# Nanobody swaps against a Mediterraneibacter GNAT family acetyltransferase

Target, a GNAT family acetyltransferase from Mediterraneibacter: MIDGKIIHRKLNKMPYSGSYQGMRFYLTAKEEQIEAYVYPEPFCMEKTPDDQKIHRQFPFNEEGFEQVTDWLNQMFEEKKEFWREARKNKFLI

Starting nanobody, numbered sequentially rather than by an antibody scheme: QVQLQESGGGLVQAGGSLRLSCTVSGRVGKYDDIGWFRQAAGKGREFVAAMEWGGGSAYHTDSVKGRFTISKDSAKNTMYLQMNSLKPEDTAVYYCAHIKYRTLKVKESDVDNWGQGTQVTVSS

Nothing was measured in a lab; all structures and effects on binding were computed.

## Trial 1: Tyr31Phe/Arg102Ser/Thr103Gly

Tyr31Phe/Arg102Ser/Thr103Gly scored far below the starting nanobody, which served as the template. In CDR1, Tyr31 had packed against target Phe58, Asp70, Trp71 and Gln74 and hydrogen-bonded to Asp70. In CDR3, Arg102 had paired backbones with target His55, while Thr103 only grazed the surface. The variant could not be placed reliably, and the lost hydroxyl, shorter side chain and added flexibility were all possible causes.

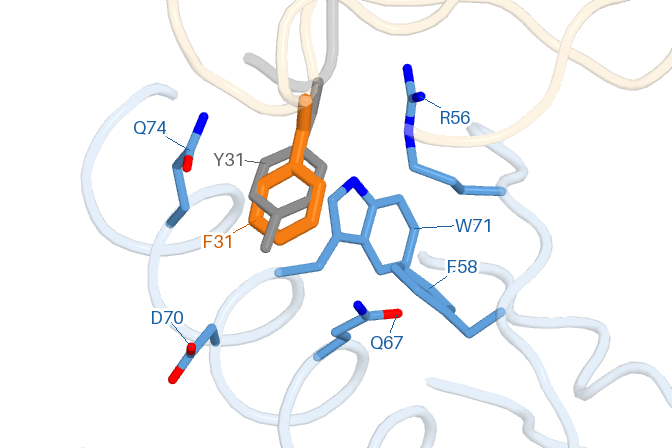
Tyr31Phe near target Phe58, Asp70, Trp71 and Gln74, with the old side chain gray, the new one orange and target residues blue. Only one of the repeated predictions is pictured each time, with dashes for its possible hydrogen bonds; only those that persist from model to model count as bonds in the text.

## Trial 2: Asp32Asn/Ser57Lys/Lys105Gly

Asp32Asn/Ser57Lys/Lys105Gly scored about level with the template and was not kept. None of the original residues had a steady target contact. Asn32 now brushed target Arg56, Lys57 in CDR2 brushed target Gln57, and Gly105 made no lasting contact. Binder Thr103 settled against target Asp51, with no evident benefit.

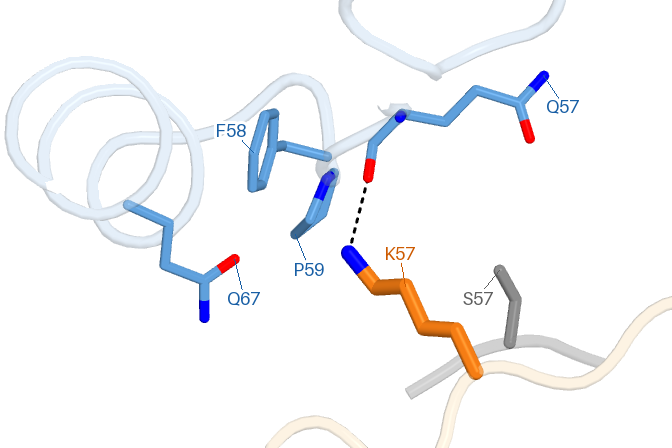
Ser57Lys beside target Gln57, Phe58, Pro59 and Gln67.

## Trial 3: Lys100Leu/Tyr101Trp/Leu104Arg

With Lys100Leu/Tyr101Trp/Leu104Arg, the design was expected to be a much weaker binder, and the template stayed. Lys100 had only skimmed target Glu78, but Tyr101 had packed on target Ile54, Met75 and Lys79 and hydrogen-bonded to Glu78. Leu104 had rested on target Tyr37, Asp50 and His55. No dependable complex emerged, perhaps because a larger ring and a long charged chain disturbed both packing sites at once.

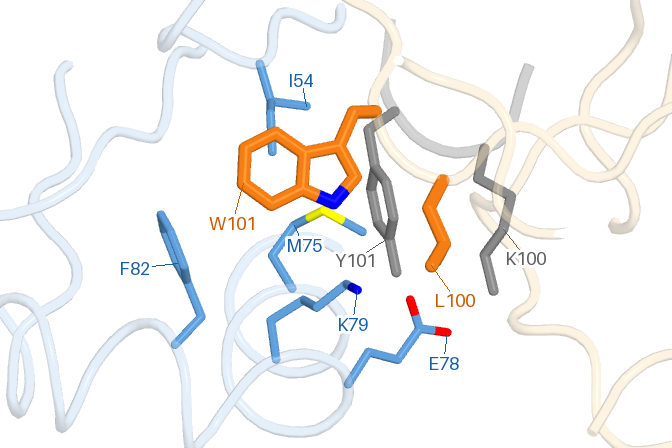
Tyr101Trp and Lys100Leu near target Ile54, Met75, Glu78, Lys79 and Phe82.

## Trial 4: Asp32Asn/Gly56Thr/Ser57Asn

Asp32Asn/Gly56Thr/Ser57Asn outperformed the template in silico and replaced it. All three positions had lacked steady contacts. Afterwards, Asn32 lightly touched target Arg56, Asn57 grazed target Gln33 and Gln57, and Thr56 still had no partner. Binder Thr103 gained packing on target Asp51. The Asn32 and Thr103 contacts had also appeared in trial 2 without a gain, so the contacts did not readily explain this one.

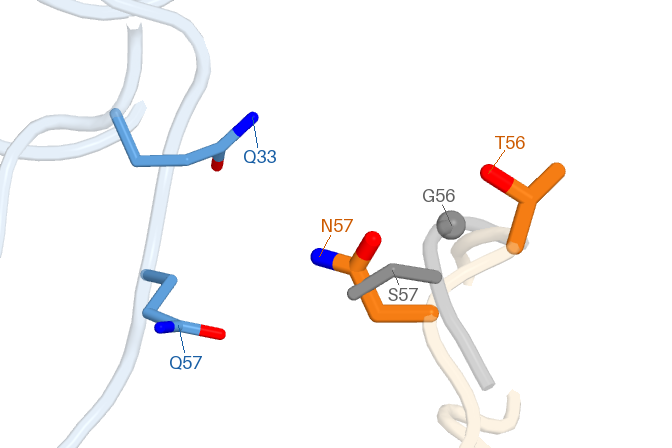
Ser57Asn and Gly56Thr with target Gln33 and Gln57.

## Trial 5: Tyr31Glu/Tyr101Glu/Arg102Lys

Tyr31Glu/Tyr101Glu/Arg102Lys was far inferior by the score and was dropped. The two tyrosines had supplied broad packing and hydrogen bonds to target Asp70 and Glu78, and Arg102 had bonded to the backbone of target His55. The variant's position on the target was uncertain. Glutamates would remove both rings and bring negative charge near target acids, a plausible double cost.

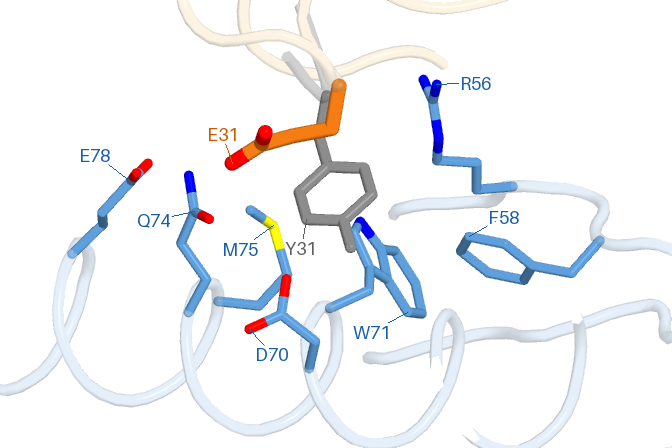
Tyr31Glu, laid onto the template's pose, near target Arg56, Phe58, Asp70 and Trp71.

## Trial 6: Tyr101Thr/Arg102Asn

The pair Tyr101Thr/Arg102Asn underperformed the template badly in silico and was discarded. Thr101 reached only target Ile54, giving up Met75, Lys79 and the bond to Glu78. Asn102 kept the backbone pairing with target His55 but lost arginine's additional bond to that backbone. Neither relief from the like charge of target Arg56 nor a new backbone bond between binder Leu104 and target Lys53 compensated, suggesting that side-chain reach mattered.

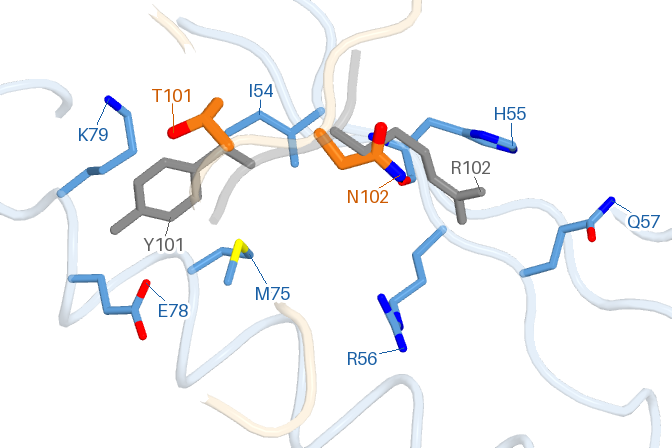
Arg102Asn and Tyr101Thr with target Ile54, His55, Arg56, Met75 and Glu78.

## Trial 7: Asp33Pro/Leu104Gly/Lys107Arg

Asp33Pro/Leu104Gly/Lys107Arg scored far below the template, which was retained. Asp33 in CDR1 had formed a salt bridge with target Arg56, Leu104 had packed on target Tyr37, Asp50, Lys53 and His55, and Lys107 had skimmed target Asp51. No trustworthy binding arrangement was found. Glycine would leave the leucine's site empty, though proline might also have distorted CDR1.

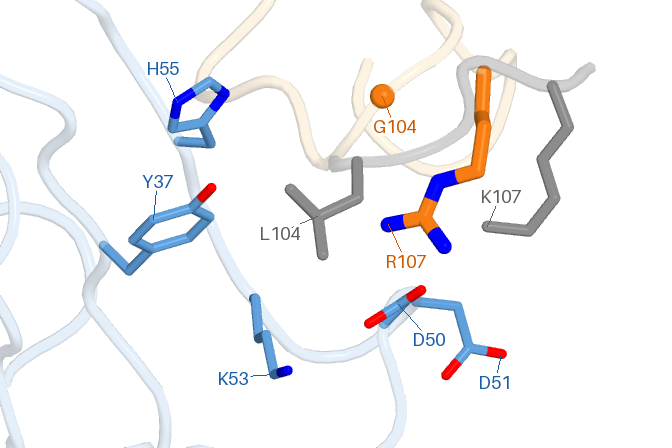
Leu104Gly and Lys107Arg near target Tyr37, Asp50, Asp51, Lys53 and His55.

## Trial 8: Tyr31Trp/Asn32Gln/Asn57Leu

For Tyr31Trp/Asn32Gln/Asn57Leu, predicted binding was about unchanged, and the template stood. Trp31 preserved the packing on target Arg56, Phe58, Asp70, Trp71 and Gln74 but lost the hydrogen bonds to Asp70 and the Gln67 backbone. Gln32 and Leu57 remained marginal. Binder Lys30 lost its salt bridge to target Asp70, while binder Leu104 gained backbone bonds to target Asp50 and Lys53, and binder Lys107 packed on Asp51. Gains and losses may have cancelled, with another large aromatic apparently tolerated at 31.

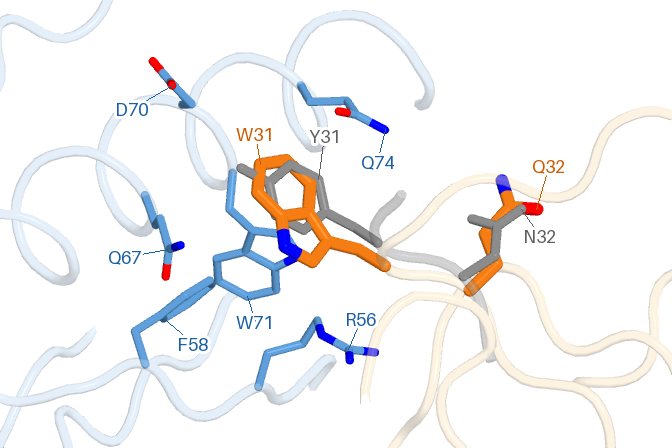
Tyr31Trp and Asn32Gln with target Arg56, Phe58, Asp70, Trp71 and Gln74.

## Trial 9: Tyr31Ser/Arg102Lys/Lys107Arg

Tyr31Ser/Arg102Lys/Lys107Arg gave what was expected to be a far weaker binder and was set aside. Ser31 stayed against target Arg56 and hydrogen-bonded to Gln74, but no longer covered Phe58, Asp70 or Trp71. Binder Lys30 also lost its bridge to Asp70. Lys102 still bonded to target His55, and Arg107 grazed target Asp51 as lysine had. The missing ring was a likely cost, though it was not isolated.

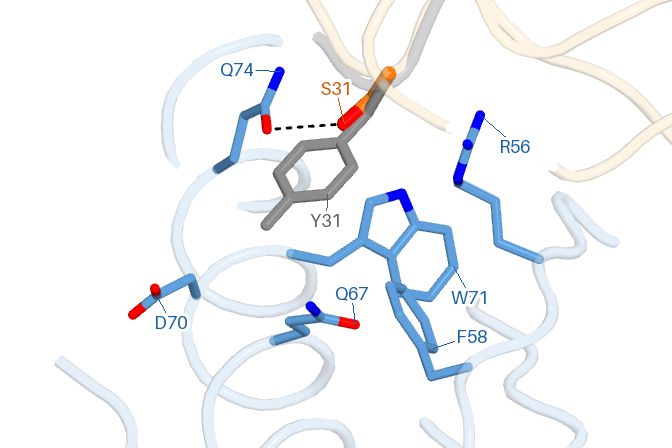
Tyr31Ser facing target Arg56, Phe58, Asp70, Trp71 and Gln74.

## Trial 10: Asn57His/Tyr101Leu/Thr103Glu

By the score, Asn57His/Tyr101Leu/Thr103Glu was greatly inferior, so the template remained. Leu101 packed on target Ile54, Met75, Glu78 and Lys79 but could not hydrogen-bond to Glu78, which instead formed a salt bridge with binder Lys100. Glu103 lay against target Asp51 as threonine had, and His57 only brushed target Gln57. The lost hydroxyl or the pairing of two acids could have been responsible.

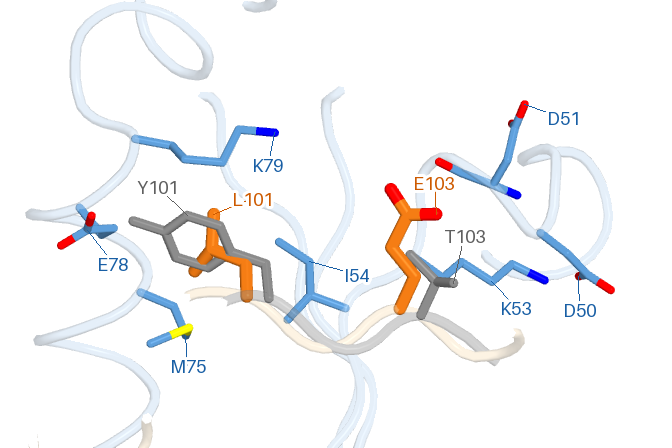
Tyr101Leu and Thr103Glu with target Asp51, Ile54, Met75, Glu78 and Lys79.

## Trial 11: Asp33Ile/Gly54Tyr

Asp33Ile/Gly54Tyr scored above the template and became the new one, carrying the trial 4 swaps with it. Asp33's salt bridge to target Arg56 disappeared, and neither Ile33 nor Tyr54 in CDR2 contacted the target steadily. The gains lay in CDR3, where Arg102 added packing and a hydrogen bond on target His55, and Leu104 added a backbone bond to target Asp50. The swaps may have acted indirectly by shifting the loops, and neither could be credited alone.

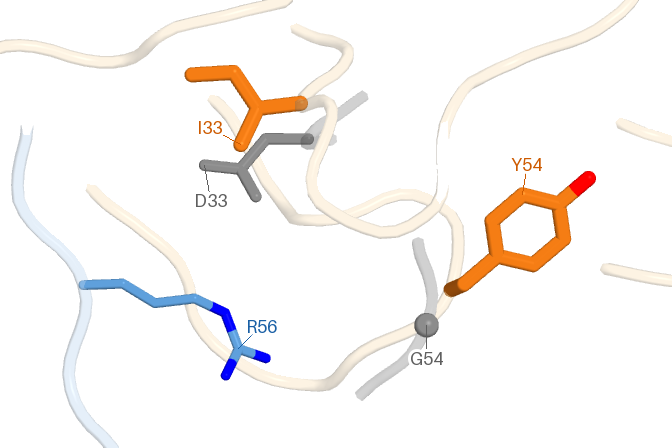
Asp33Ile and Gly54Tyr with target Arg56.

## Trial 12: Arg102Tyr/Lys107Arg

In silico, Arg102Tyr/Lys107Arg underperformed the new template by a wide margin and was not adopted. Arg107 reproduced the packing and salt bridge that Lys107 now made with target Asp51. Tyr102 kept the backbone pairing and packing with target His55 but lost arginine's other hydrogen bonds to it. That loss seemed the likelier cause, and new packing of binder Thr103 on target Ile54 did not offset it.

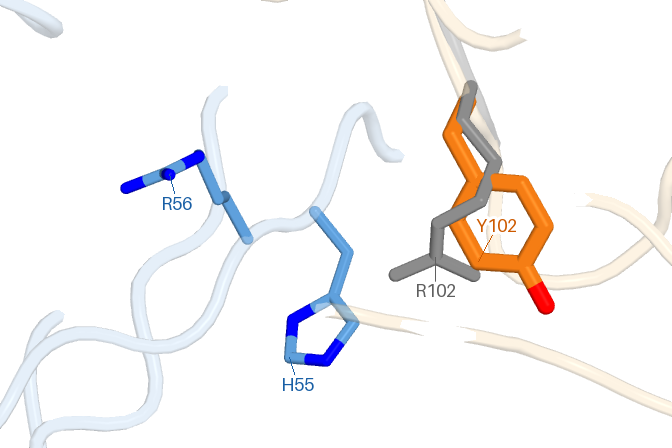
Arg102Tyr beside target His55 and Arg56.

## Trial 13: Tyr101Lys/Thr103Phe

Tyr101Lys/Thr103Phe left the design scoring far below the template, which was kept. Tyr101 had spanned target Ile54, Met75, Glu78 and Lys79, and Thr103 had packed on target Asp51 and Lys53. The variant had no reliable placement. Although lysine could in principle pair with Glu78, it would lack the ring's flat surface and sit near Lys79. Phenylalanine may also have crowded its site.

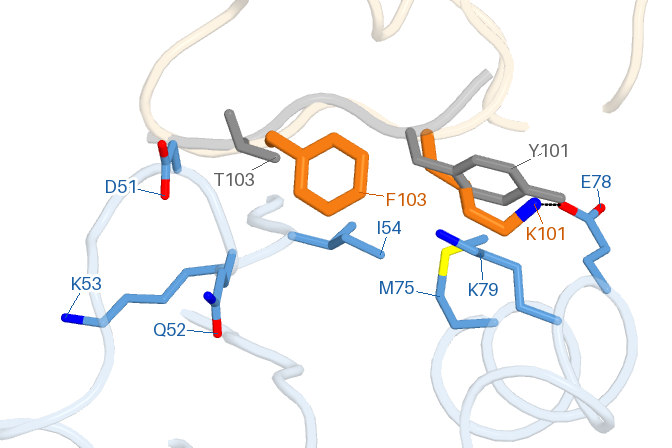
Tyr101Lys and Thr103Phe near target Asp51, Lys53, Ile54, Met75, Glu78 and Lys79.

## Trial 14: Tyr31Arg/Asn57Val/Leu104Gln

Tyr31Arg/Asn57Val/Leu104Gln was expected to be a much weaker binder and went no further. In the template, Tyr31 lay on target Phe58 and Trp71, Asn57 hydrogen-bonded to the backbone of target Gln57, and Leu104 packed by target Tyr37 and His55. The variant could not be docked with confidence. Polar replacements probably suited the two packing sites poorly, and valine had no side-chain group for hydrogen bonding.

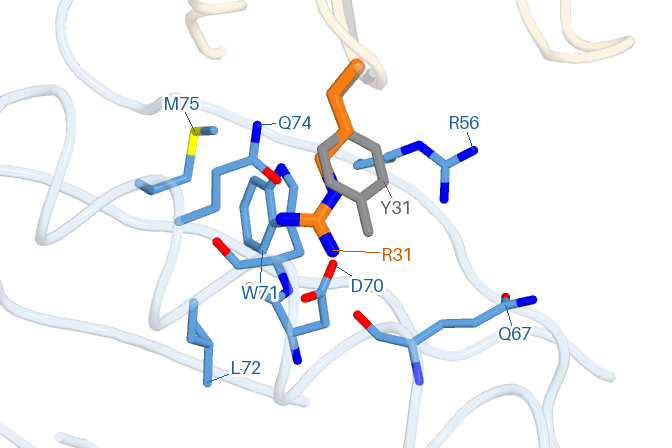
Tyr31Arg, laid onto the template's pose, near target Arg56, Asp70, Trp71 and Gln74.

## Trial 15: Asn57Tyr/Arg102Gly

The Asn57Tyr/Arg102Gly variant was far inferior by the score, leaving the template in place. Tyr57 traded the bond to the target Gln57 backbone for packing on His55 and Gln57, and binder Tyr59 gained a bond to the His55 backbone. Gly102 retained only its backbone pairing with His55. The new CDR2 contacts apparently could not stand in for those lost.

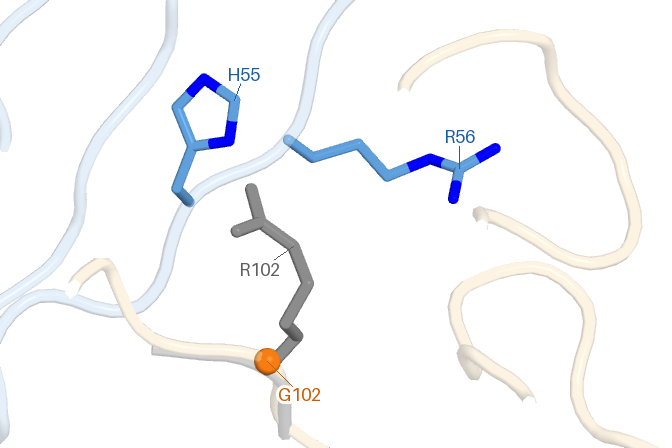
Arg102Gly next to target His55 and Arg56.

## Trial 16: Tyr31Asp/Glu52Trp

Tyr31Asp/Glu52Trp underperformed heavily in silico and was not carried forward. Both original residues had packed on target Arg56, with Glu52 in CDR2 also forming a salt bridge to it. No credible complex was modelled. Tryptophan would remove that charge pair, while aspartate would replace a ring and hydrogen-bond donor with an acid near target Asp70.

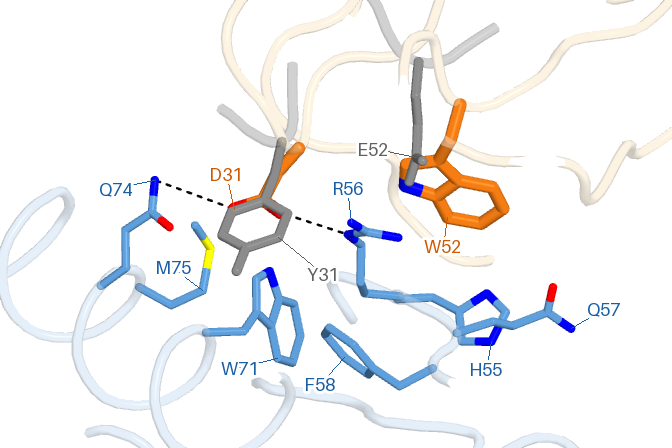
Tyr31Asp and Glu52Trp near target His55, Arg56, Phe58 and Trp71.

## Trial 17: Tyr101Lys/Arg102His/Leu104Ile

Tyr101Lys/Arg102His/Leu104Ile scored far below the template and was passed over. The original residues had together gripped the target's Ile54–His55 strand, along with Tyr37, Asp50, Met75 and Glu78. The variant found no dependable position. Lys101 had accompanied the same result in trial 13, so little could be concluded about the milder leucine-to-isoleucine swap.

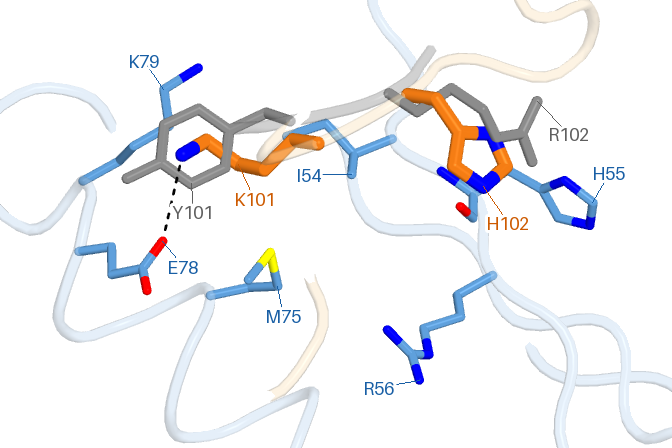
Tyr101Lys and Arg102His near target Ile54, His55, Arg56, Met75 and Glu78.

## Trial 18: Tyr31Phe/Asn57Phe/Arg102Ser

With Tyr31Phe/Asn57Phe/Arg102Ser, a far weaker binder was expected, and the template held. Phe31 kept the aromatic packing and made a backbone bond to target Arg56, but lost the hydrogen bond to Asp70. Phe57 packed on target Gln33 and Gln57 in place of asparagine's bond, and Ser102 kept only backbone pairing with target His55. Binder Tyr101, Thr103 and Leu104 lost packing on target Glu78, Lys53 and Tyr37 respectively, suggesting that CDR3 had loosened.

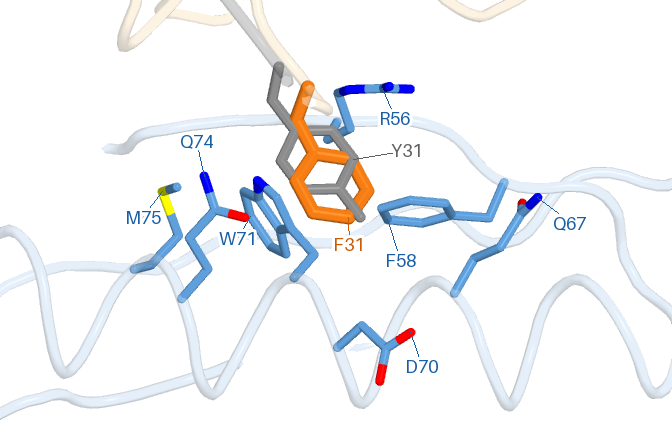
Tyr31Phe among target Arg56, Phe58, Asp70, Trp71 and Gln74.

## Final design: Asp32Asn/Asp33Ile/Gly54Tyr/Gly56Thr/Ser57Asn

The best design came from trial 11. It scored far above the starting nanobody, and its interface was predicted with confidence.

Final sequence: QVQLQESGGGLVQAGGSLRLSCTVSGRVGKYNIIGWFRQAAGKGREFVAAMEWYGTNAYHTDSVKGRFTISKDSAKNTMYLQMNSLKPEDTAVYYCAHIKYRTLKVKESDVDNWGQGTQVTVSS

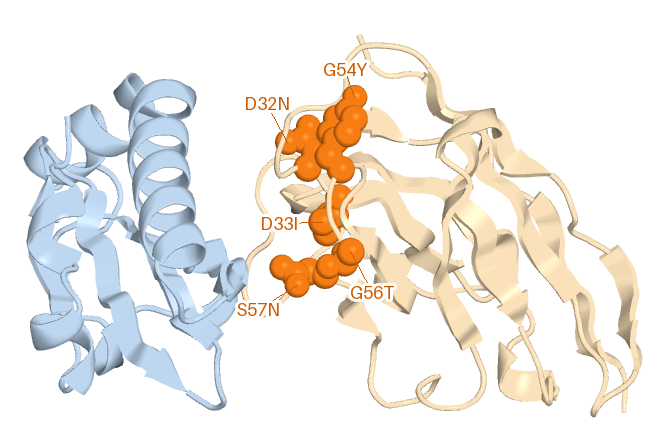
The final complex, with the target pale blue, the binder pale orange and side chains that differ from the start as orange spheres.

## What the predictions favored for this target

The predictions favored a large aromatic at binder position 31, covering target Arg56, Phe58, Trp71 and Gln74. Tyrosine also bonded to Asp70, tryptophan appeared tolerable, and phenylalanine was tested only alongside Arg102Ser.

In CDR3, they favored Tyr101 for packing on target Ile54, Met75 and Lys79 while bonding to Glu78, Arg102 for packing and hydrogen bonds at His55, and Leu104 for packing by Tyr37 and backbone bonds to Asp50 and Lys53. Every variant altering one of these three scored far lower, although none did so through a single swap.

Complementary charges surrounded this core: binder Lys30 with target Asp70, binder Glu52 with target Arg56, and binder Lys107 with target Asp51. Binder Thr103 and Lys105 added packing around Asp51, and binder Asn57 bonded to the target Gln57 backbone.

The predictions argued against small or charged residues at 31 and 101, and against disturbing Arg102 or Leu104. Both gains came from CDR1 and CDR2 swaps that left these anchors intact.